# Mutating an antibody interface against UPF0235 protein HYPDE_39368

The starting design is an antibody Fv that sits against a helix and neighbouring loops of its target, UPF0235 protein HYPDE_39368 from Pseudomonadota. All structures and binding outcomes here come from computation, not experiment.

Target sequence: MSDVRDGAFPERKPWRHGAACVIAHFRLTPKSSKDAVEGVTSTSDGPAFQARVRAVPEHGAANEALEELVARWLNLPKRSVSLASGGKSRLKALRIAGEPEALDRLLQMKINEFQR

Starting design: VH: QVQLQQSDAELVKPGASVKISCKASGYDIIKYFIHWVKQKPEQGLEWIGYIYLLIEFTKYNEKFKGKATLTADKSSSTAYMQLNSLTSEDSAVYFCKMWPIDYWGQGTTLTVSS VL: DIVMTQSQKFMSTSLGNRVSVTCKASQNIDTYLAWFQQKPGQSPKTLIYSASKRHSGVPDRFTGSGSGTDFTLTINNVQSEDLAEYFCQQNYTTPRTFGGGTKLEIK

Predicted starting complex, target first:
């Protein structure tokens, strides 16, 4: 027996609340032709923002480029964004400092921009 | 150095309104959360709410909805709190705080007296 | 609302001693707790965030510990400039709430 229902399930978001922050998940493609956050994709660990950076995938360079890209993408101070996990993985978790409810609103606005 | 400069102390009559300012220097307030806190000697500290100007978002403690209105002006890097329908219970020192970098204003003393 | 309780309103000590200021939350707040210092006539200043992490510029004689519901700010080698009131605050959920404060006197 299969369940063929599609549609309006509760939204799974590529971020969760943490202590005075959100933890947002990214799938990073290094050595790309551009620095961009391009949408949301499915991963084995759940939904993640799809990100590309020009930086090579050497220890630290791609991670730093991702942190800078995300800060610029969200118009936040550079120090507000830091790697929480996934140092050598393409699946990254970033800590974004701020009030979780406000950051919920900000990140949802960014998702909506992908759909235009 | 970053400083949060608040407006001067106010002495007002019951029923009036007051607007307290909090000017940031050294930082662009659009990128930060500006919190407001009320302090009374015998009742301690109470969180009023915050404004996040980047997306024009405000969050209020339910206790202060209708009493306080939080606004900000990007061009002057100034946050404001208006307090309405003042009573003696509103007499307190009010602080603004820029977060998450955690700088506090010097406080504004409000005295509501008949 | 989460009630934050500091059971000691006043504490008295001598220079060089160790004191512990306690704070209890009415529910589990994990480590989402900050400690503030307020000296007479001044605005509050953050000492500790995330229950145990020292804010920039805070001397290492200030340490925070605890998680869940029971939290402690420890001041080692108390100095005269530590004459102040100490507050805890939870940032687990809104509304943010504060403890009632503990005034430290130095003999």
């Amino acid at each position: 027996m299969s369940d063929v229902r599609d549609g309006a399930f509760p939204e799974r978001k590529p971020w969760r609340h943490g202590a005075a922050c959100v933890i947002a998940h990214f799938r990073l493609t290094p050595k790309s032709s551009k620095d961009a956050v391009e949408g949301v994709t499915s991963t084995s660990d759940g939904p993640a923002f799809q990100a590309r950076v020009r930086a090579v995938p050497e220890h630290g360079a791609a991670n730093e480029a991702l942190e800078e890209l995300v800060a610029r993408w969200l118009n936040l101070p550079k120090r507000s964004v830091s790697l929480a996990s996934g140092g050598k993985s393409r699946l990254k978790a970033l800590r974004i400092a701020g009030e979780p409810e406000a950051l919920d609103r900000l990140l949802q606005m960014k998702i909506n921009e992908f759909q235009r | 150095q970053v400083q949060l400069q608040q407006s001067d102390a106010e002495l007002v009559k019951p029923g009036a309104s007051v607007k307290i300012s909090c000017k940031a220097s050294g930082y662009d307030i659009i990128k930060y959360f500006i919190h407001w806190v009320k302090q009374k000697p015998e009742q301690g500290l109470e969180w009023i709410g915050y404004i996040y100007l980047l997306i024009e978002f405000t969050k209020y403690n339910e206790k202060f909805k209708g009493k306080a209105t939080l606004t900000a002006d990007k061009s002057s890097s100034t946050a404001y709190m208006q307090l309405n329908s003042l009573t003696s219970e509103d007499s307190a020192v009010y602080f603004c705080k820029m977060w998450p970098i955690d700088y506090w204003g010097q406080g504004t003393t409000l005295t509501v007296s008949s | 609302d989460i009630v934050m309780t500091q059971s000691q309103k006043f504490m008295s000590t001598s220079l060089g001693n160790r004191v512990s200021v306690t704070c209890k939350a009415s529910q589990n707040i994990d480590t989402y707790l900050a400690w503030f210092q307020q000296k007479p006539g001044q605005s509050p200043k953050t000492l500790i965030y995330s229950a145990s992490k020292r804010h920039s510029g805070v001397p290492d004689r200030f340490t925070g510990s605890g998680s869940g519901t029971d939290f402690t700010l420890t001041i080692n080698n108390v100095q005269s400039e530590d004459l102040a009131e100490y507050f805890c605050q939870q940032n687990y959920t809104t509304p943010r709430t504060f403890g009632g404060g503990t005034k430290l006197e130095i003999k």

Numbering runs sequentially along each chain rather than following an antibody scheme. Binder residues are marked VH or VL, and all others belong to the target.

VH supplies most contacts. CDR-H2 lies along the helix spanning Glu101 to Met109, CDR-H1 reaches the loop around Pro77, and CDR-H3 touches Ala20, Arg79 and the loop at Gly98. VH Lys59 forms a salt bridge with Glu101, and VL Arg96 forms another with Glu99. Each candidate adds one mutation to the parent sequence, the best design so far.

## 1. VH p.Ile55Tyr

The predicted effect of p.Ile55Tyr on binding, judged against the parent sequence, is a large reduction. VH Ile55, in CDR-H2, rests on Ala102, Arg105, Leu106 and Met109 along one face of the helix. With tyrosine, the complex cannot be modelled confidently, so its contacts are unknown. The long, polar-tipped ring may not fit where a compact aliphatic group does.

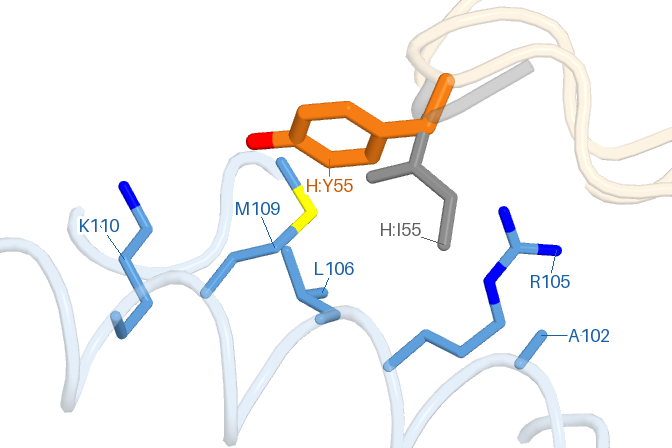
VH p.Ile55Tyr beside Ala102, Arg105, Leu106 and Met109, with the old side chain gray, the new one orange and target residues blue. These views use one predicted model apiece and draw its polar contacts as dashes; some don't hold up in repeat predictions, and the text doesn't count them.

## 2. VH p.Ile101Thr

The p.Ile101Thr variant's predicted binding parallels that of the parent sequence. VH Ile101, in CDR-H3, lies against Arg79, which the smaller threonine only grazes. This packing apparently contributes little, and the isoleucine stays.

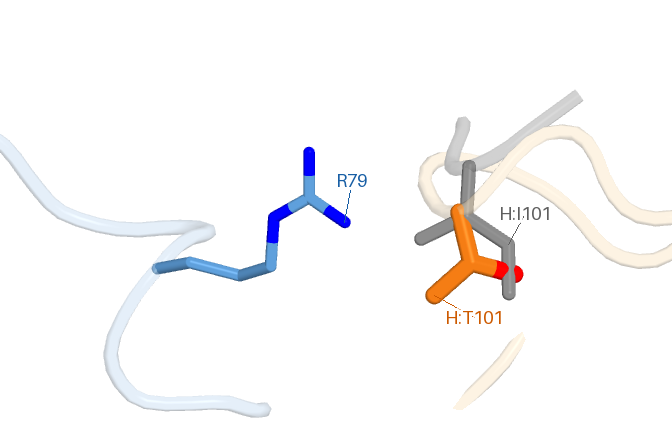
VH p.Ile101Thr near Arg79.

## 3. VH p.Tyr32Met

Introducing p.Tyr32Met brings an improvement in predicted binding, and this candidate becomes the parent sequence. In CDR-H1, both the old tyrosine and the new methionine pack against Pro77. Nearby, VH Tyr52 gains a contact with Leu106. A flexible nonpolar chain may mould to the proline ring more easily, letting the neighbouring antibody loop settle against the helix.

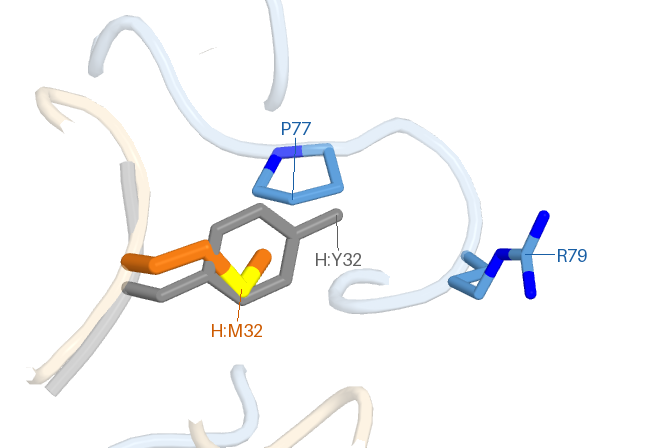
VH p.Tyr32Met near Pro77 and Arg79.

## 4. VH p.Phe33Gly

The p.Phe33Gly mutant looks like a large step backward in modelled binding. VH Phe33, in CDR-H1, covers Gly98, Glu99, Ala102 and Leu103, where a target loop runs into the helix. No reliable binding arrangement emerges with glycine. Removing the ring probably leaves a cavity and may also loosen the antibody backbone.

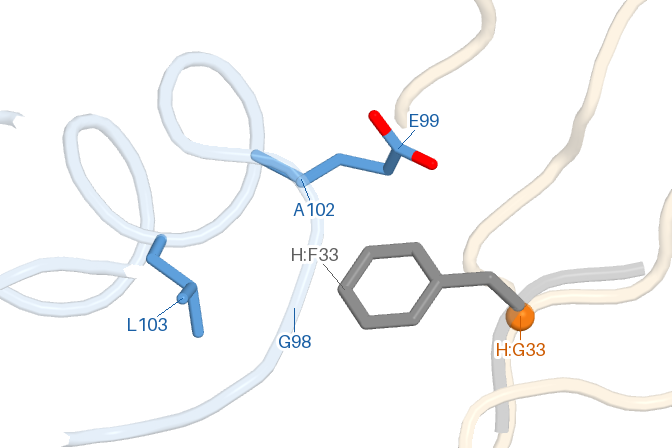
VH p.Phe33Gly beside Gly98, Glu99, Ala102 and Leu103.

## 5. VL p.Tyr92Phe

Judged against the parent sequence, the computed effect of p.Tyr92Phe on binding is neutral. Either ring at this CDR-L3 position packs against Ala19 in a target loop, suggesting that the hydroxyl adds little. The mutation is not carried forward.

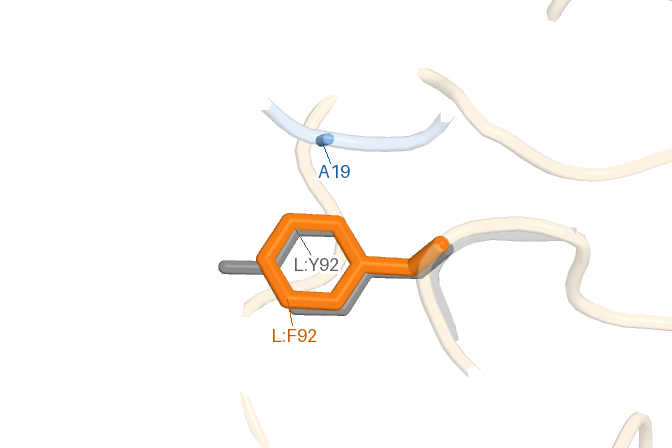
VL p.Tyr92Phe beside Ala19.

## 6. VH p.Pro100Thr

The p.Pro100Thr variant is predicted to underperform the parent sequence by a wide margin. VH Pro100, in CDR-H3, only skims Ser80 and Ala97, and threonine is similarly loose against Pro77 and Ser80.

The larger changes occur around it. Packing is lost between VH Met32 and Pro77, VH Trp99 and Glu99, and VH Ile101 and Arg79. New contacts from VH His35 to Glu99 and VH Trp99 to Ala97 evidently do not compensate. Proline restricts backbone rotation, so its likely role is to hold the loop in shape.

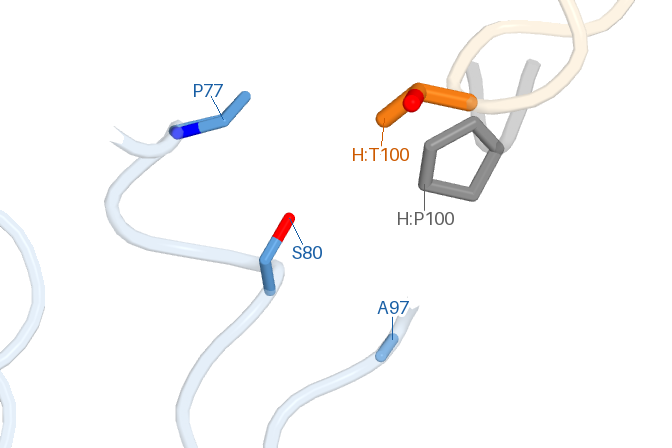
VH p.Pro100Thr near Pro77, Ser80 and Ala97.

## 7. VH p.Tyr52Phe

With p.Tyr52Phe comes an improvement in expected binding, and the mutation joins the parent sequence. Both rings at this CDR-H2 position contact Leu76, Ala102 and Leu106, so the contacts alone do not explain the gain. These neighbours are all nonpolar, however, and phenylalanine may avoid the cost of taking a hydroxyl out of water without giving it a partner.

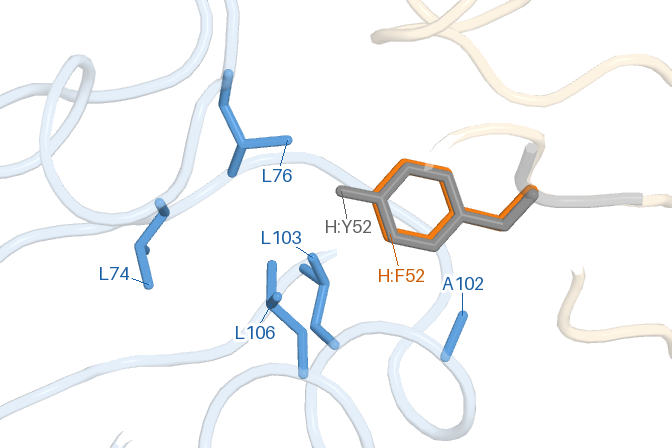
VH p.Tyr52Phe among Leu74, Leu76, Ala102, Leu103 and Leu106.

## 8. VH p.Leu54Gln

The p.Leu54Gln mutant looks like an improvement in predicted binding and becomes the parent sequence. VH Leu54, in CDR-H2, packs against Asn75 and Leu106. Glutamine keeps the Leu106 contact and forms hydrogen bonds to the backbone of Leu74 and Asn75, where a short stretch of helix gives way to a loop. Backbone groups at helix ends often lack partners, which plausibly favors the amide. Farther away, VL Tyr32 gains a hydrogen bond to Arg95.

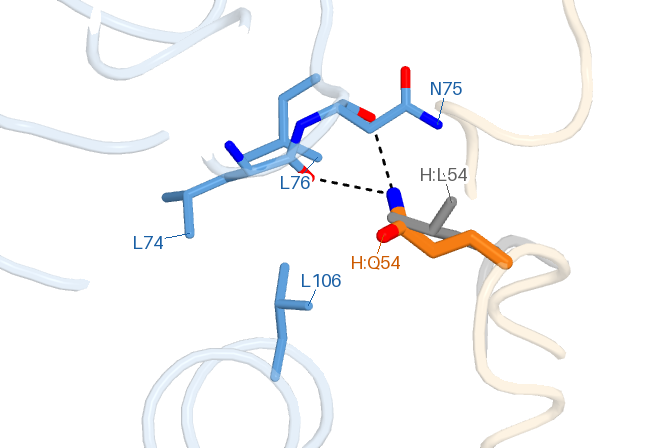
VH p.Leu54Gln beside Leu74, Asn75, Leu76 and Leu106.

## 9. VL p.Arg96Lys

The predicted effect of p.Arg96Lys, relative to the parent sequence, is neutral. Lysine preserves the salt bridge from CDR-L3 to Glu99. VH His35 gains packing against that glutamate, while VL Tyr32 loses its hydrogen bond to Arg95. Either positive side chain seems adequate, and arginine is retained.

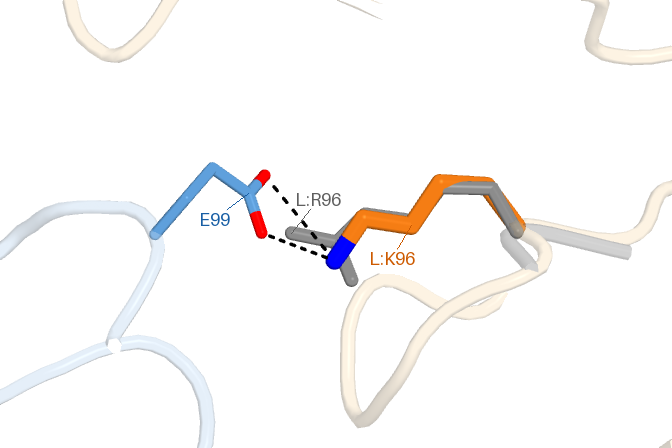
VL p.Arg96Lys beside Glu99.

## 10. VH p.Phe57Tyr

In modelled binding, the p.Phe57Tyr variant runs level with the parent sequence and is not adopted. Both rings at this CDR-H2 position lie against Glu101, Ala102 and Arg105. With charged neighbours, the added hydroxyl can probably remain in water, at little cost or benefit.

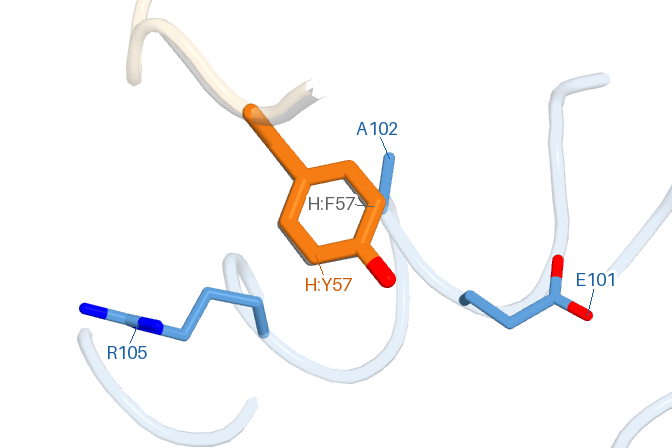
VH p.Phe57Tyr beside Glu101, Ala102 and Arg105.

## 11. VH p.Tyr50Arg

Introducing p.Tyr50Arg produces a steep decline in predicted binding. VH Tyr50, in CDR-H2, packs against Glu99 and Ala102. Arginine still contacts Glu99 and adds a salt bridge to it, but no longer reaches Ala102. The hydrogen bond from VH His35 to Glu99 disappears, as does the packing of VH Phe33 on Leu103 and VH Ile55 on Leu106. Glu99 already has a positive partner, and another seems a poor exchange for a ring that supports the surrounding fit.

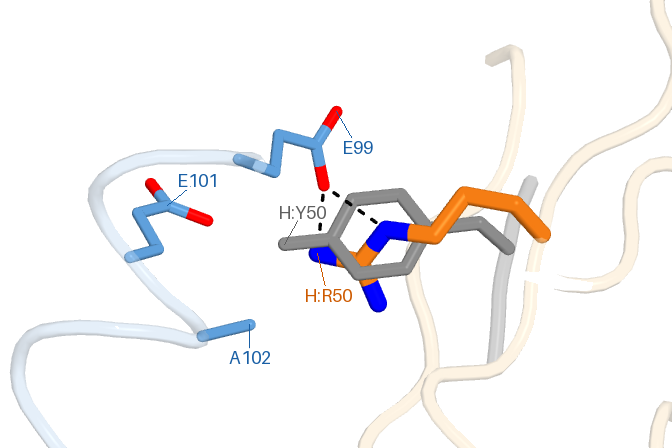
VH p.Tyr50Arg near Glu99, Glu101 and Ala102.

## 12. VH p.Tyr50Thr

The p.Tyr50Thr mutant looks like a step backward in computed binding. Where tyrosine spans Glu99 and Ala102, threonine scarcely reaches the glutamate. VH Phe33 again loses Leu103 and VH His35 its hydrogen bond, while VH Phe52 loses Ala102. New packing appears from VH Ile55 to Ala102, VH Phe57 to Glu99 and VH Pro100 to Ala97. The losses shared by the long, charged replacement and the short, neutral one suggest that tyrosine helps position its neighbours.

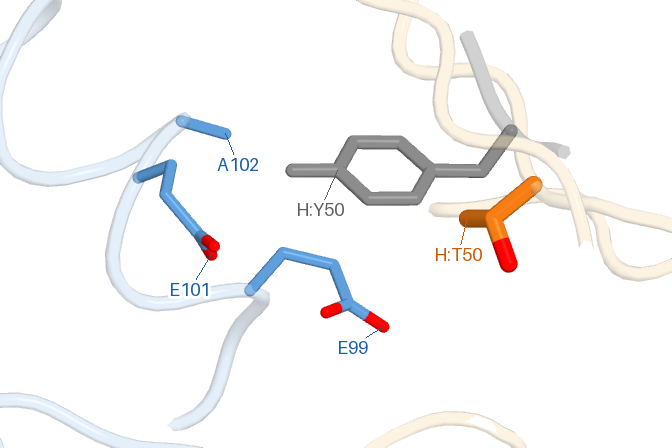
VH p.Tyr50Thr near Glu99, Glu101 and Ala102.

## 13. VH p.Lys31Leu

Judged against the parent sequence, p.Lys31Leu causes a reduction in predicted binding. VH Lys31, in CDR-H1, runs along Asn75, Leu76 and Pro77. Leucine retains the outer two contacts but loses Leu76. Lysine makes no salt bridge to the target here, so its advantage may lie in a long, unbranched chain that follows the loop.

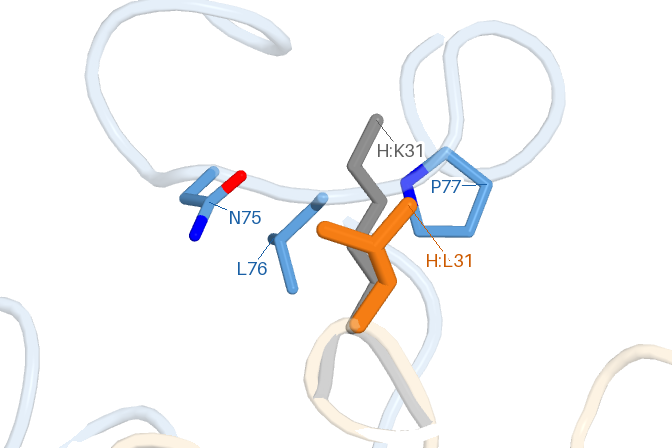
VH p.Lys31Leu beside Asn75, Leu76 and Pro77.

## 14. VH p.Ile30Ser

The p.Ile30Ser variant is expected to bind about as well as the parent sequence, which stays unchanged. VH Ile30, in CDR-H1, just brushes Asn75, whereas serine forms a hydrogen bond to it. At the edge of an interface, such a bond may merely replace one with water.

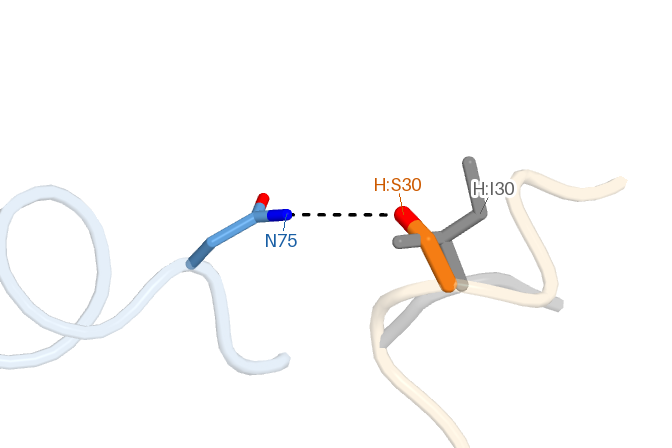
VH p.Ile30Ser beside Asn75.

## 15. VH p.Tyr27Ser

Introducing p.Tyr27Ser yields no appreciable shift in predicted binding, and it is not kept. VH Tyr27, in CDR-H1, forms a hydrogen bond to Arg79 in the starting design, but in the current parent sequence it has only a glancing contact with Pro77. Serine makes no consistent target contact, and there is apparently little to lose.

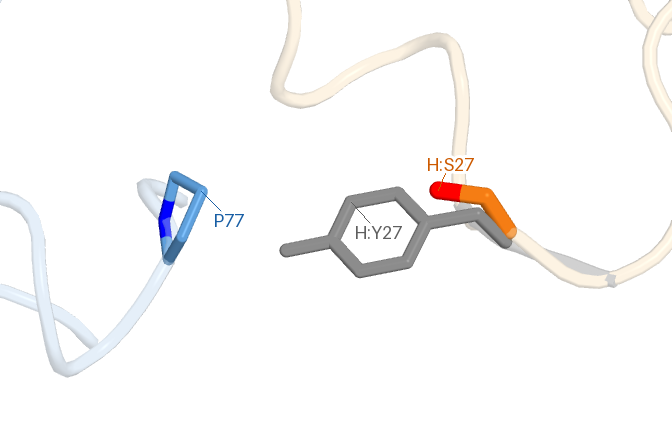
VH p.Tyr27Ser near Pro77.

## The final design and the target's preferences

The best design is candidate 8, which combines VH p.Tyr32Met, p.Tyr52Phe and p.Leu54Gln. Its interface is modelled with confidence, and its predicted binding is far better than that of the starting design.

Final design: VH: QVQLQQSDAELVKPGASVKISCKASGYDIIKMFIHWVKQKPEQGLEWIGYIFLQIEFTKYNEKFKGKATLTADKSSSTAYMQLNSLTSEDSAVYFCKMWPIDYWGQGTTLTVSS VL: DIVMTQSQKFMSTSLGNRVSVTCKASQNIDTYLAWFQQKPGQSPKTLIYSASKRHSGVPDRFTGSGSGTDFTLTINNVQSEDLAEYFCQQNYTTPRTFGGGTKLEIK

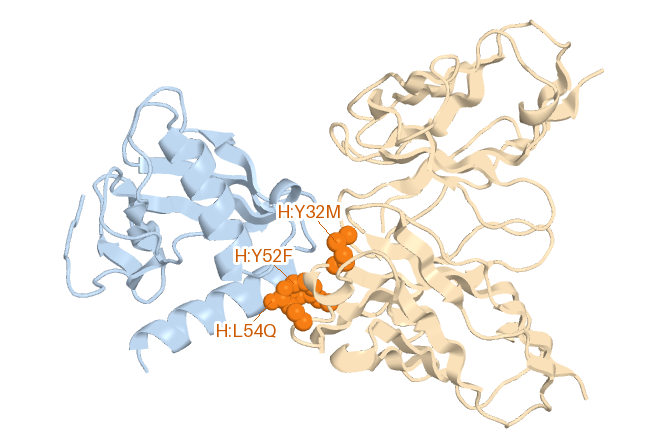
The final complex, with the target pale blue, the binder pale orange and side chains that differ from the start shown as orange spheres.

The predictions favor close packing on the target helix and the loop leading into it. That means aromatic rings at VH 33 and VH 50, a ring without a hydroxyl at VH 52, and compact isoleucine at VH 55. Around Leu74 to Pro77, they favor long, flexible side chains: lysine at VH 31, methionine at VH 32 and glutamine at VH 54, whose amide reaches the target backbone. VH Pro100 appears to support the interface through loop shape.

Glu99 keeps a hydrogen bond from VH His35 and accepts either arginine or lysine at VL 96. The substitutions tried at VH 27, 30, 57 and 101 and at VL 92 make little predicted difference. The models argue against stripping away the central rings, putting a bulky ring at VH 55, replacing VH Lys31 with leucine, releasing the proline constraint, or trading established packing for an extra salt bridge.